Designing a minibinder against a DUF3368 domain protein

The target is a DUF3368 domain-containing protein from Gammaproteobacteria: MSGIVIADSSPLIGLARIGQLELLHLLYTEIWIPPAVHTELKPDAQRPGSQKLKAALEANWLHVASSDQFSAETCAELLQSLDLGESEAIALAEAMNARFLLIDERKGRMVATRRGLPIAGIGSVLLAAKHHGHIQSIAVELAALKKAGYRLSDVLVRKLLELAGE

The starting design is an 89-residue minibinder: DKYEEALELLDLVLDVTLSLIKGEKEYEIYKKVRKLYRELVEGEISEEEAKKVIEEIIEKLSKIISPQDFEKLAKALEEVAEMLEEAEQ

Backbone model:
Amino acid sequence: MSGIVIADSSPLIGLARIGQLELLHLLYTEIWIPPAVHTELKPDAQRPGSQKLKAALEANWLHVASSDQFSAETCAELLQSLDLGESEAIALAEAMNARFLLIDERKGRMVATRRGLPIAGIGSVLLAAKHHGHIQSIAVELAALKKAGYRLSDVLVRKLLELAGE
Amino acid sequence: DKYEEALELLDLVLDVTLSLIKGEKEYEIYKKVRKLYRELVEGEISEEEAKKVIEEIIEKLSKIISPQDFEKLAKALEEVAEMLEEAEQ
């Protein structure tokens, strides 16, 4: 299945911090983000992974959409319950008829699902990466994510490992 | 606690099912999983009804996806049903 992949900020930052941002390029070729998500990435800041995020933007596989590519009305409605980055990401995913929206935050996932959007999380990115031979161990990547401060429930970690055969 | 764990596992099943879509038959199954997830999050489906939907999803998956993918997804879906049953008790 082909199509545009839209991403929220947290999965991008998490993958960048563990040195695995390029998995998204390998798996999906191109990623699109709305302006608010681009602002949240802060690629010029002194954050872990900022150089990788900046490089992806400069290499043109991480694209920033313009604000006229999604509904301002939809975004305003979503802002009643979500932050700006999530609101723009969902509106953009609808406008572009996205293949899926990469998003891990629970409320954002629930809203996106209610609106009929295909969604995926960072765990499914890692499963796909192992399946295609881009990483050797999901356990290693999940441990790195936890060390970088990414919140992953024990149940989710256990099930991801089971699905990966680890 | 068990209900929350069931939702997290079903959320992962939803993600994995999306990755397996190659055509309309797989997409129809994905939509059933998505609907079940929404109904459980919103409390709009009983444990008994959810178990029946899970059994239907497993049966449909057995006809469409590879045996290796089926084994993993079916096991995860059966565990969701068990967690929902335990949460009722």
């Amino acid at each position: 299945m082909s199509g545009i992949v839209i991403a929220d900020s947290s999965p991008l930052i998490g993958l960048a911090r563990i040195g695995q941002l390029e998995l998204l390029h390998l798996l999906y070729t191109e990623i699109w983000i709305p302006p608010a998500v681009h602002t949240e990435l802060k690629p010029d800041a002194q954050r872990p992974g900022s150089q990788k995020l900046k490089a992806a933007l400069e290499a043109n596989w991480l694209h920033v959409a313009s604000s006229d590519q999604f509904s301002a009305e939809t975004c305003a409605e979503l802002l009643q319950s979500l932050d700006l980055g999530e609101s723009e990401a969902i509106a953009l995913a609808e406008a572009m008829n996205a293949r899926f929206l990469l998003i891990d935050e629970r409320k954002g996932r629930m809203v996106a699902t209610r609106r009929g959007l295909p969604i995926a999380g960072i765990g499914s990115v890692l499963l796909a990466a192992k399946h295609h031979g881009h990483i050797q161990s999901i356990a290693v990547e999940l441990a790195a994510l936890k060390k970088a401060g990414y919140r992953l429930s024990d149940v989710l970690v256990r099930k991801l490992l089971e699905l990966a055969g680890e | 606690d068990k209900y929350e764990e069931a939702l997290e596992l079903l959320d992962l099943v939803l993600d994995v099912t999306l990755s397996l879509i190659k055509g309309e038959k797989e997409y129809e199954i994905y939509k059933k999983v998505r609907k079940l997830y929404r109904e459980l999050v919103e409390g709009e489906i009983s444990e008994e009804e959810a178990k029946k939907v899970i059994e239907e999803i497993i049966e449909k998956l057995s006809k469409i996806i590879s045996p290796q993918d089926f084994e993993k997804l079916a096991k995860a879906l059966e565990e969701v049903a068990e967690m929902l049953e335990e949460a009722e008790q």

The site combines nonpolar surface with many positive charges. The binder's helix 1 sets L12 among target L156, K159, L160 and L163, and pairs acidic side chains with target R106 and R109. Helix 2 lies along the target from M110 to P118, while helix 4 reaches target R158, K159 and L163. All structures here are computed, and every verdict on binding is a prediction drawn from them, not a measurement. Each variant is made from the best design so far, the incumbent.

The predicted affinity of the L9H variant comes out far behind the incumbent's. Binder L9, in helix 1, rests against target K159, and with histidine the model finds no reliable bound arrangement. Lysine has a long hydrocarbon stem, which a polar ring probably suits poorly. Leucine stays.

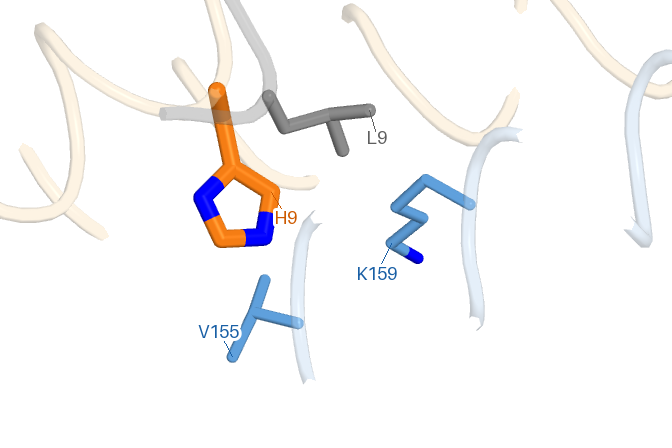
L9H beside target V155 and K159, with the old side chain gray, the new one orange and target residues blue. Dashes in these pictures mark polar contacts in a single prediction; the text counts only contacts that most of the models share.

Introducing L12Y is predicted to lower binding. Binder L12 nestles among target L156, K159, L160 and L163, whereas the tyrosine variant cannot be placed with confidence. This largely nonpolar cluster may have no room for a bigger ring and its hydroxyl, and L12 is retained.

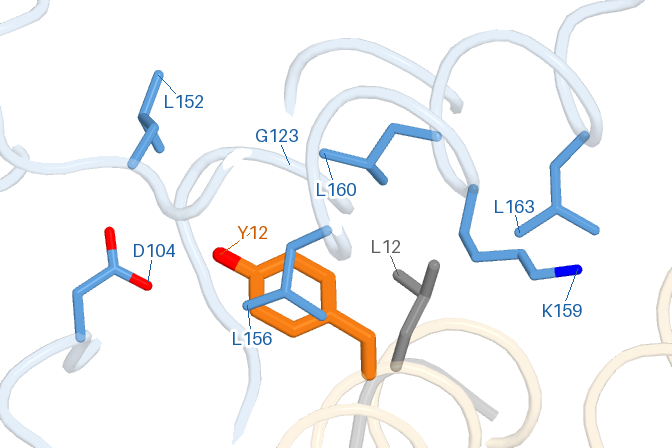
L12Y among target residues including L156, K159, L160 and L163.

Against the incumbent, the I45V variant ranks about equally for modelled binding. Neither side chain at this binder loop position makes lasting contact with the target, which may be why losing a carbon matters little. The incumbent stands.

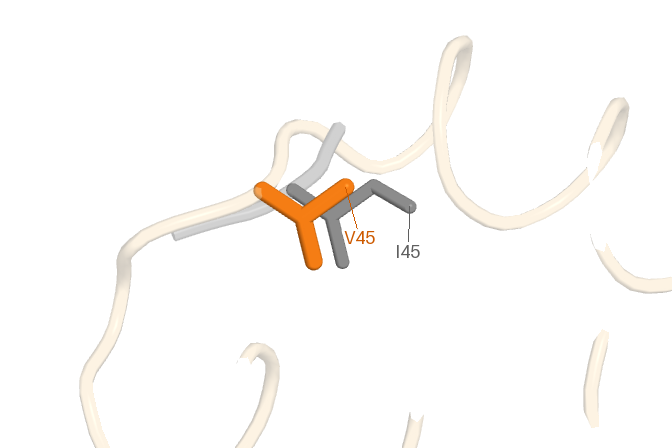
I45V, with no target residue near enough to be drawn.

The computed affinity of the Y30T variant comes out behind. Binder Y30, in helix 2, lies against target P118, and with threonine the binding geometry becomes uncertain. Aromatic rings stack well on proline, and threonine is probably too short to substitute. The mutation is dropped.

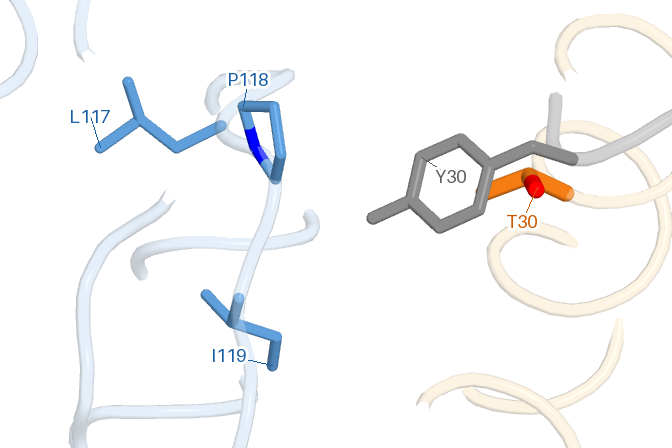
Y30T near target L117, P118 and I119.

Introducing R38V is expected to raise binding. In helix 2, the binder's arginine touches target R114, while valine touches both T113 and R114. The likely benefit is nonpolar contact without two positive charges side by side. Although binder D15 loses its packing against target S124, this variant becomes the incumbent.

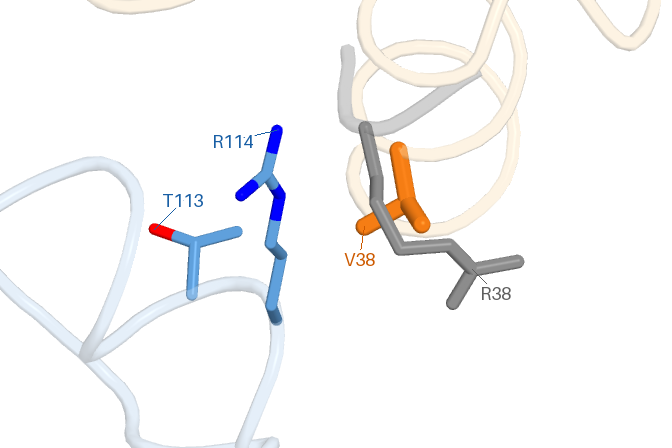
R38V beside target T113 and R114.

Compared with that incumbent, the E79L variant ranks lower for predicted binding. Binder E79, in helix 4, forms salt bridges with target R158 and K159, whereas leucine only grazes K159. The bridges seem to outweigh both relief from the like charge of target E162 and a new contact between binder Y37 and target M110. Glutamate stays.

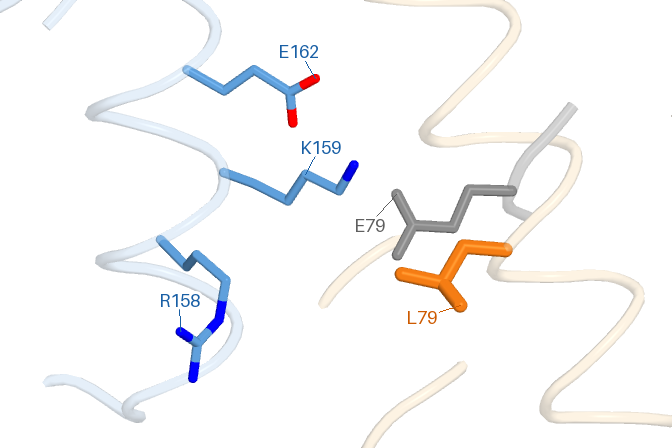
E79L with target R158, K159 and E162.

The modelled affinity of the L9R variant falls far behind. Leucine's contact with target K159 gives way to a complex with no dependable arrangement. Arginine would put a positive charge beside that lysine, so repulsion plausibly adds to the loss of nonpolar packing. The variant is set aside.

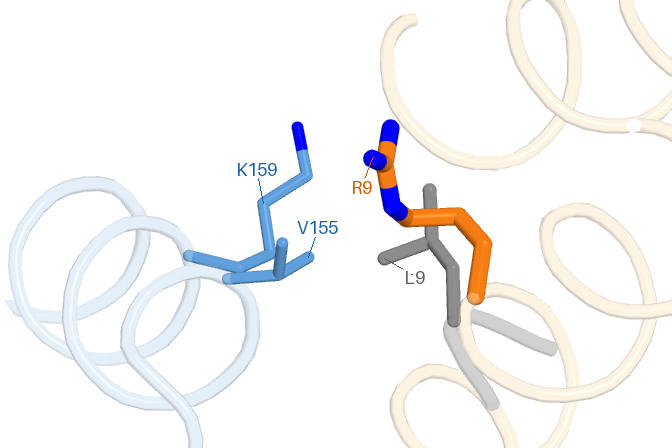
L9R next to target V155 and K159.

Introducing S19M is predicted to strengthen binding. Binder S19, in helix 1, has no persistent partner, but methionine reaches target S124 and A128. Its longer, flexible side chain appears to cover surface that serine leaves unused. M19 is carried forward.

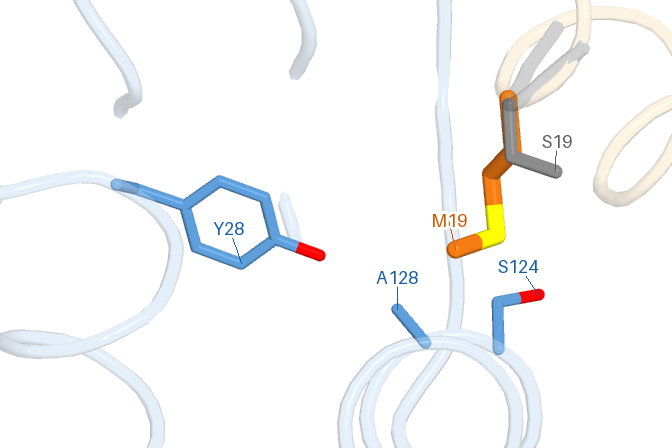
S19M with target Y28, S124 and A128.

Set against the new incumbent, the V38R variant ranks lower for computed binding. Restoring arginine keeps the contact with target R114 but gives up T113. Elsewhere, binder Y30 gains a hydrogen bond to the backbone of target I119, and binder L18 loses touch with target P118. The reversal supports the idea that positive charge is unwelcome here, and V38 remains.

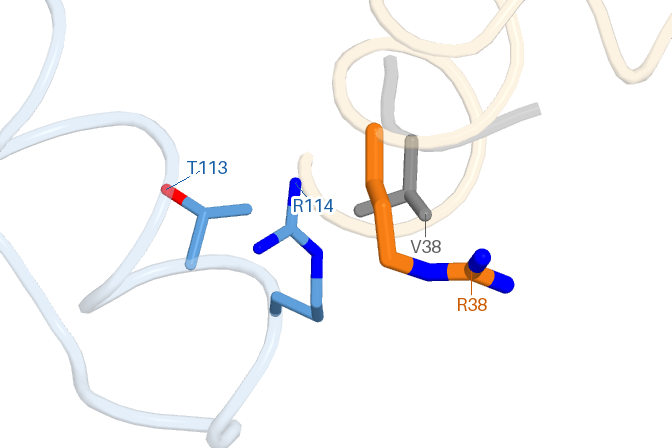
V38R beside target T113 and R114.

The predicted affinity of the V41M variant comes out about even. Binder V41, in helix 2, leans on target M110, and methionine keeps that contact while extending to target R114. The added reach may be offset by the cost of ordering a flexible side chain. Valine is kept.

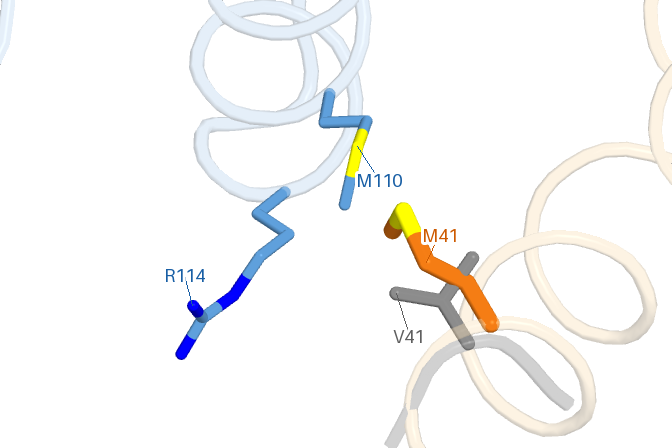
V41M near target M110 and R114.

Introducing E4H is expected to leave binding roughly intact. In the incumbent, E4 near the start of helix 1 only brushes target R106, and histidine makes no consistent contact. There seems to be little to lose here, and the incumbent is unchanged.

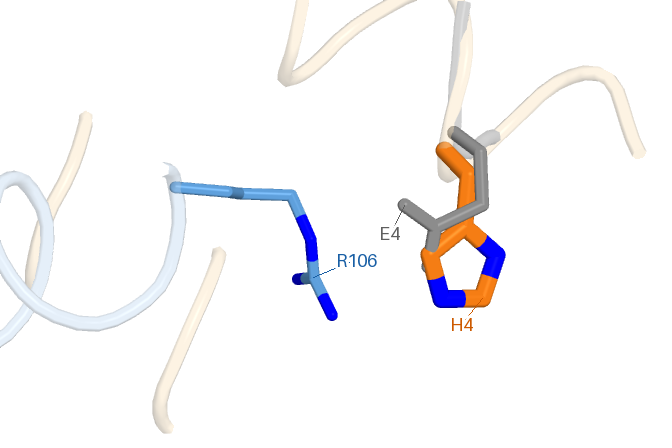
E4H near target R106.

The variant combining E5L, D15V and K72Y ranks far lower than the incumbent for modelled binding. Before the change, binder E5 touches target V155, and binder K72 lies against target L163 and hydrogen bonds to its backbone. Binder D15 forms a salt bridge with target R109, contacts A120, and hydrogen bonds to S124 and the G121 backbone. Afterwards, no trustworthy complex emerges. Losing the aspartate's network is a plausible cause, but no mutation is tested alone, and all three are discarded.

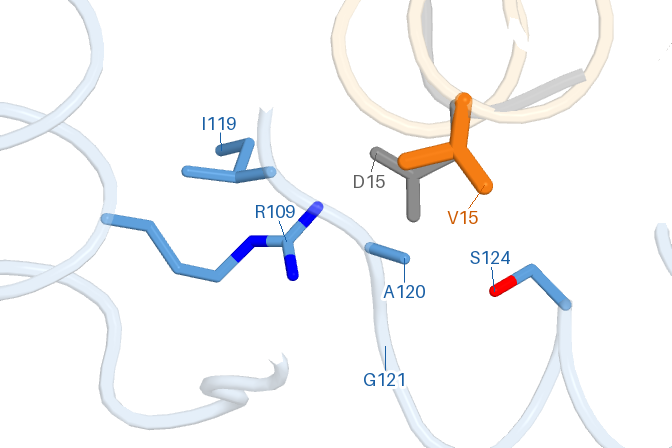
D15V among target R109, I119, A120, G121 and S124.

The computed affinity of the L9F variant comes out ahead. Like leucine, phenylalanine rests against target K159. Binder D15 regains packing against target S124 and binder M19 reaches target L127, while binder V38 loses target T113 and binder K72 loses its hydrogen bond to target L163. These mixed shifts do not clearly explain the result, though a broad nonpolar ring may cover the lysine's stem better. This variant is the new incumbent.

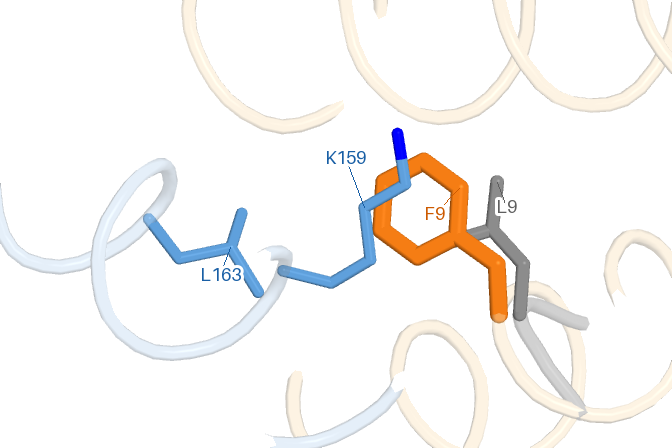
L9F beside target K159 and L163.

Introducing F9I, D11S and L18Y together is predicted to raise binding. All lie in helix 1. Binder I9 touches target V155 as well as K159, and binder S11 replaces a salt bridge to target R109 with a hydrogen bond. Binder Y18 keeps leucine's contacts with target F100 and P118, adds M1 and R99, and hydrogen bonds to the R99 backbone.

Elsewhere, binder V38 and K72 recover their lost interactions and D15 gains a hydrogen bond to target S124. Binder M19 leaves target L127 and A128, and binder Y30 leaves target P118. The wider reach of Y18 is an appealing explanation, but the credit belongs to the set, which is carried forward whole.

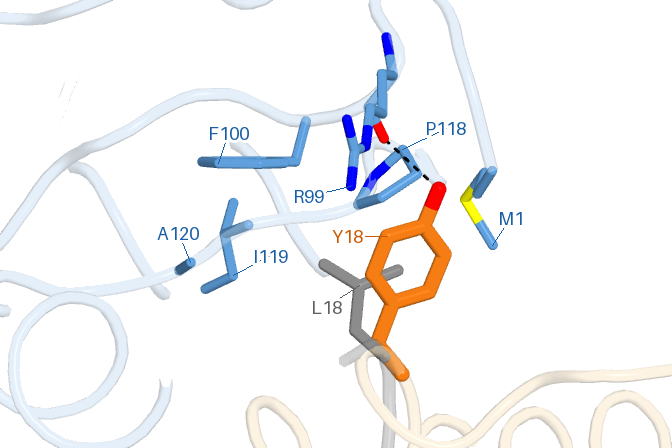
L18Y among target residues including M1, R99, F100 and P118.

Against this incumbent, the Y37Q variant ranks far lower for predicted binding. Binder Y37, in helix 2, covers target M110 and T113, whereas glutamine keeps only T113. Contacts also shift at binder Y18, M19 and R34. Aromatic rings pair well with methionine, so losing that pairing may unsettle the wider interface. Tyrosine stays.

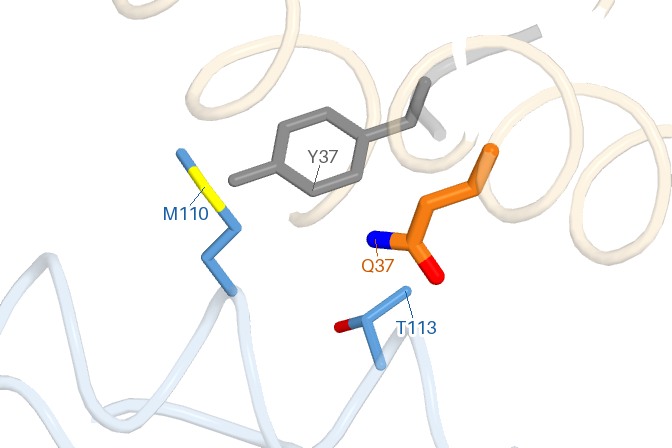
Y37Q beside target M110 and T113.

The best design overall carries L9I, D11S, L18Y, S19M and R38V, and is predicted to bind far better than the start, in a confidently modelled complex: DKYEEALEILSLVLDVTYMLIKGEKEYEIYKKVRKLYVELVEGEISEEEAKKVIEEIIEKLSKIISPQDFEKLAKALEEVAEMLEEAEQ

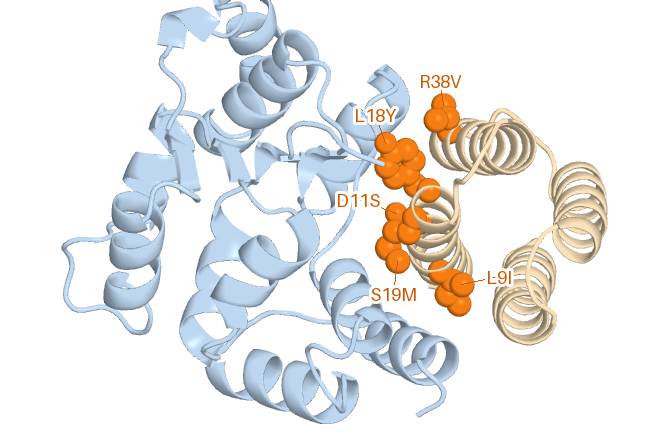
The final complex, with the target pale blue, the binder pale orange and side chains that differ from the start as orange spheres.

Along the binder's helix 1, the predictions favor a nonpolar residue at position 9 against target K159, leucine at 12 in the target's leucine cluster, and methionine at 19 reaching toward target S124. Binder Y18 and S11 are supported only together with I9. Binder D15 makes a rich polar network around target R109 and G121, although its own contribution is not isolated. In helix 2, the predictions favor tyrosine at 37 over target M110, a small uncharged valine at 38, and tyrosine over threonine at 30, though its contact with target P118 is absent from the final model. In helix 4, they favor an acid at 79 facing target R158 and K159.

Binder positions 4, 41 and 45 tolerate the changes tried. The predictions argue against polar or positive side chains at 9, tyrosine's bulk at 12, arginine at 38, and removing the ring at 37 or the charge at 79.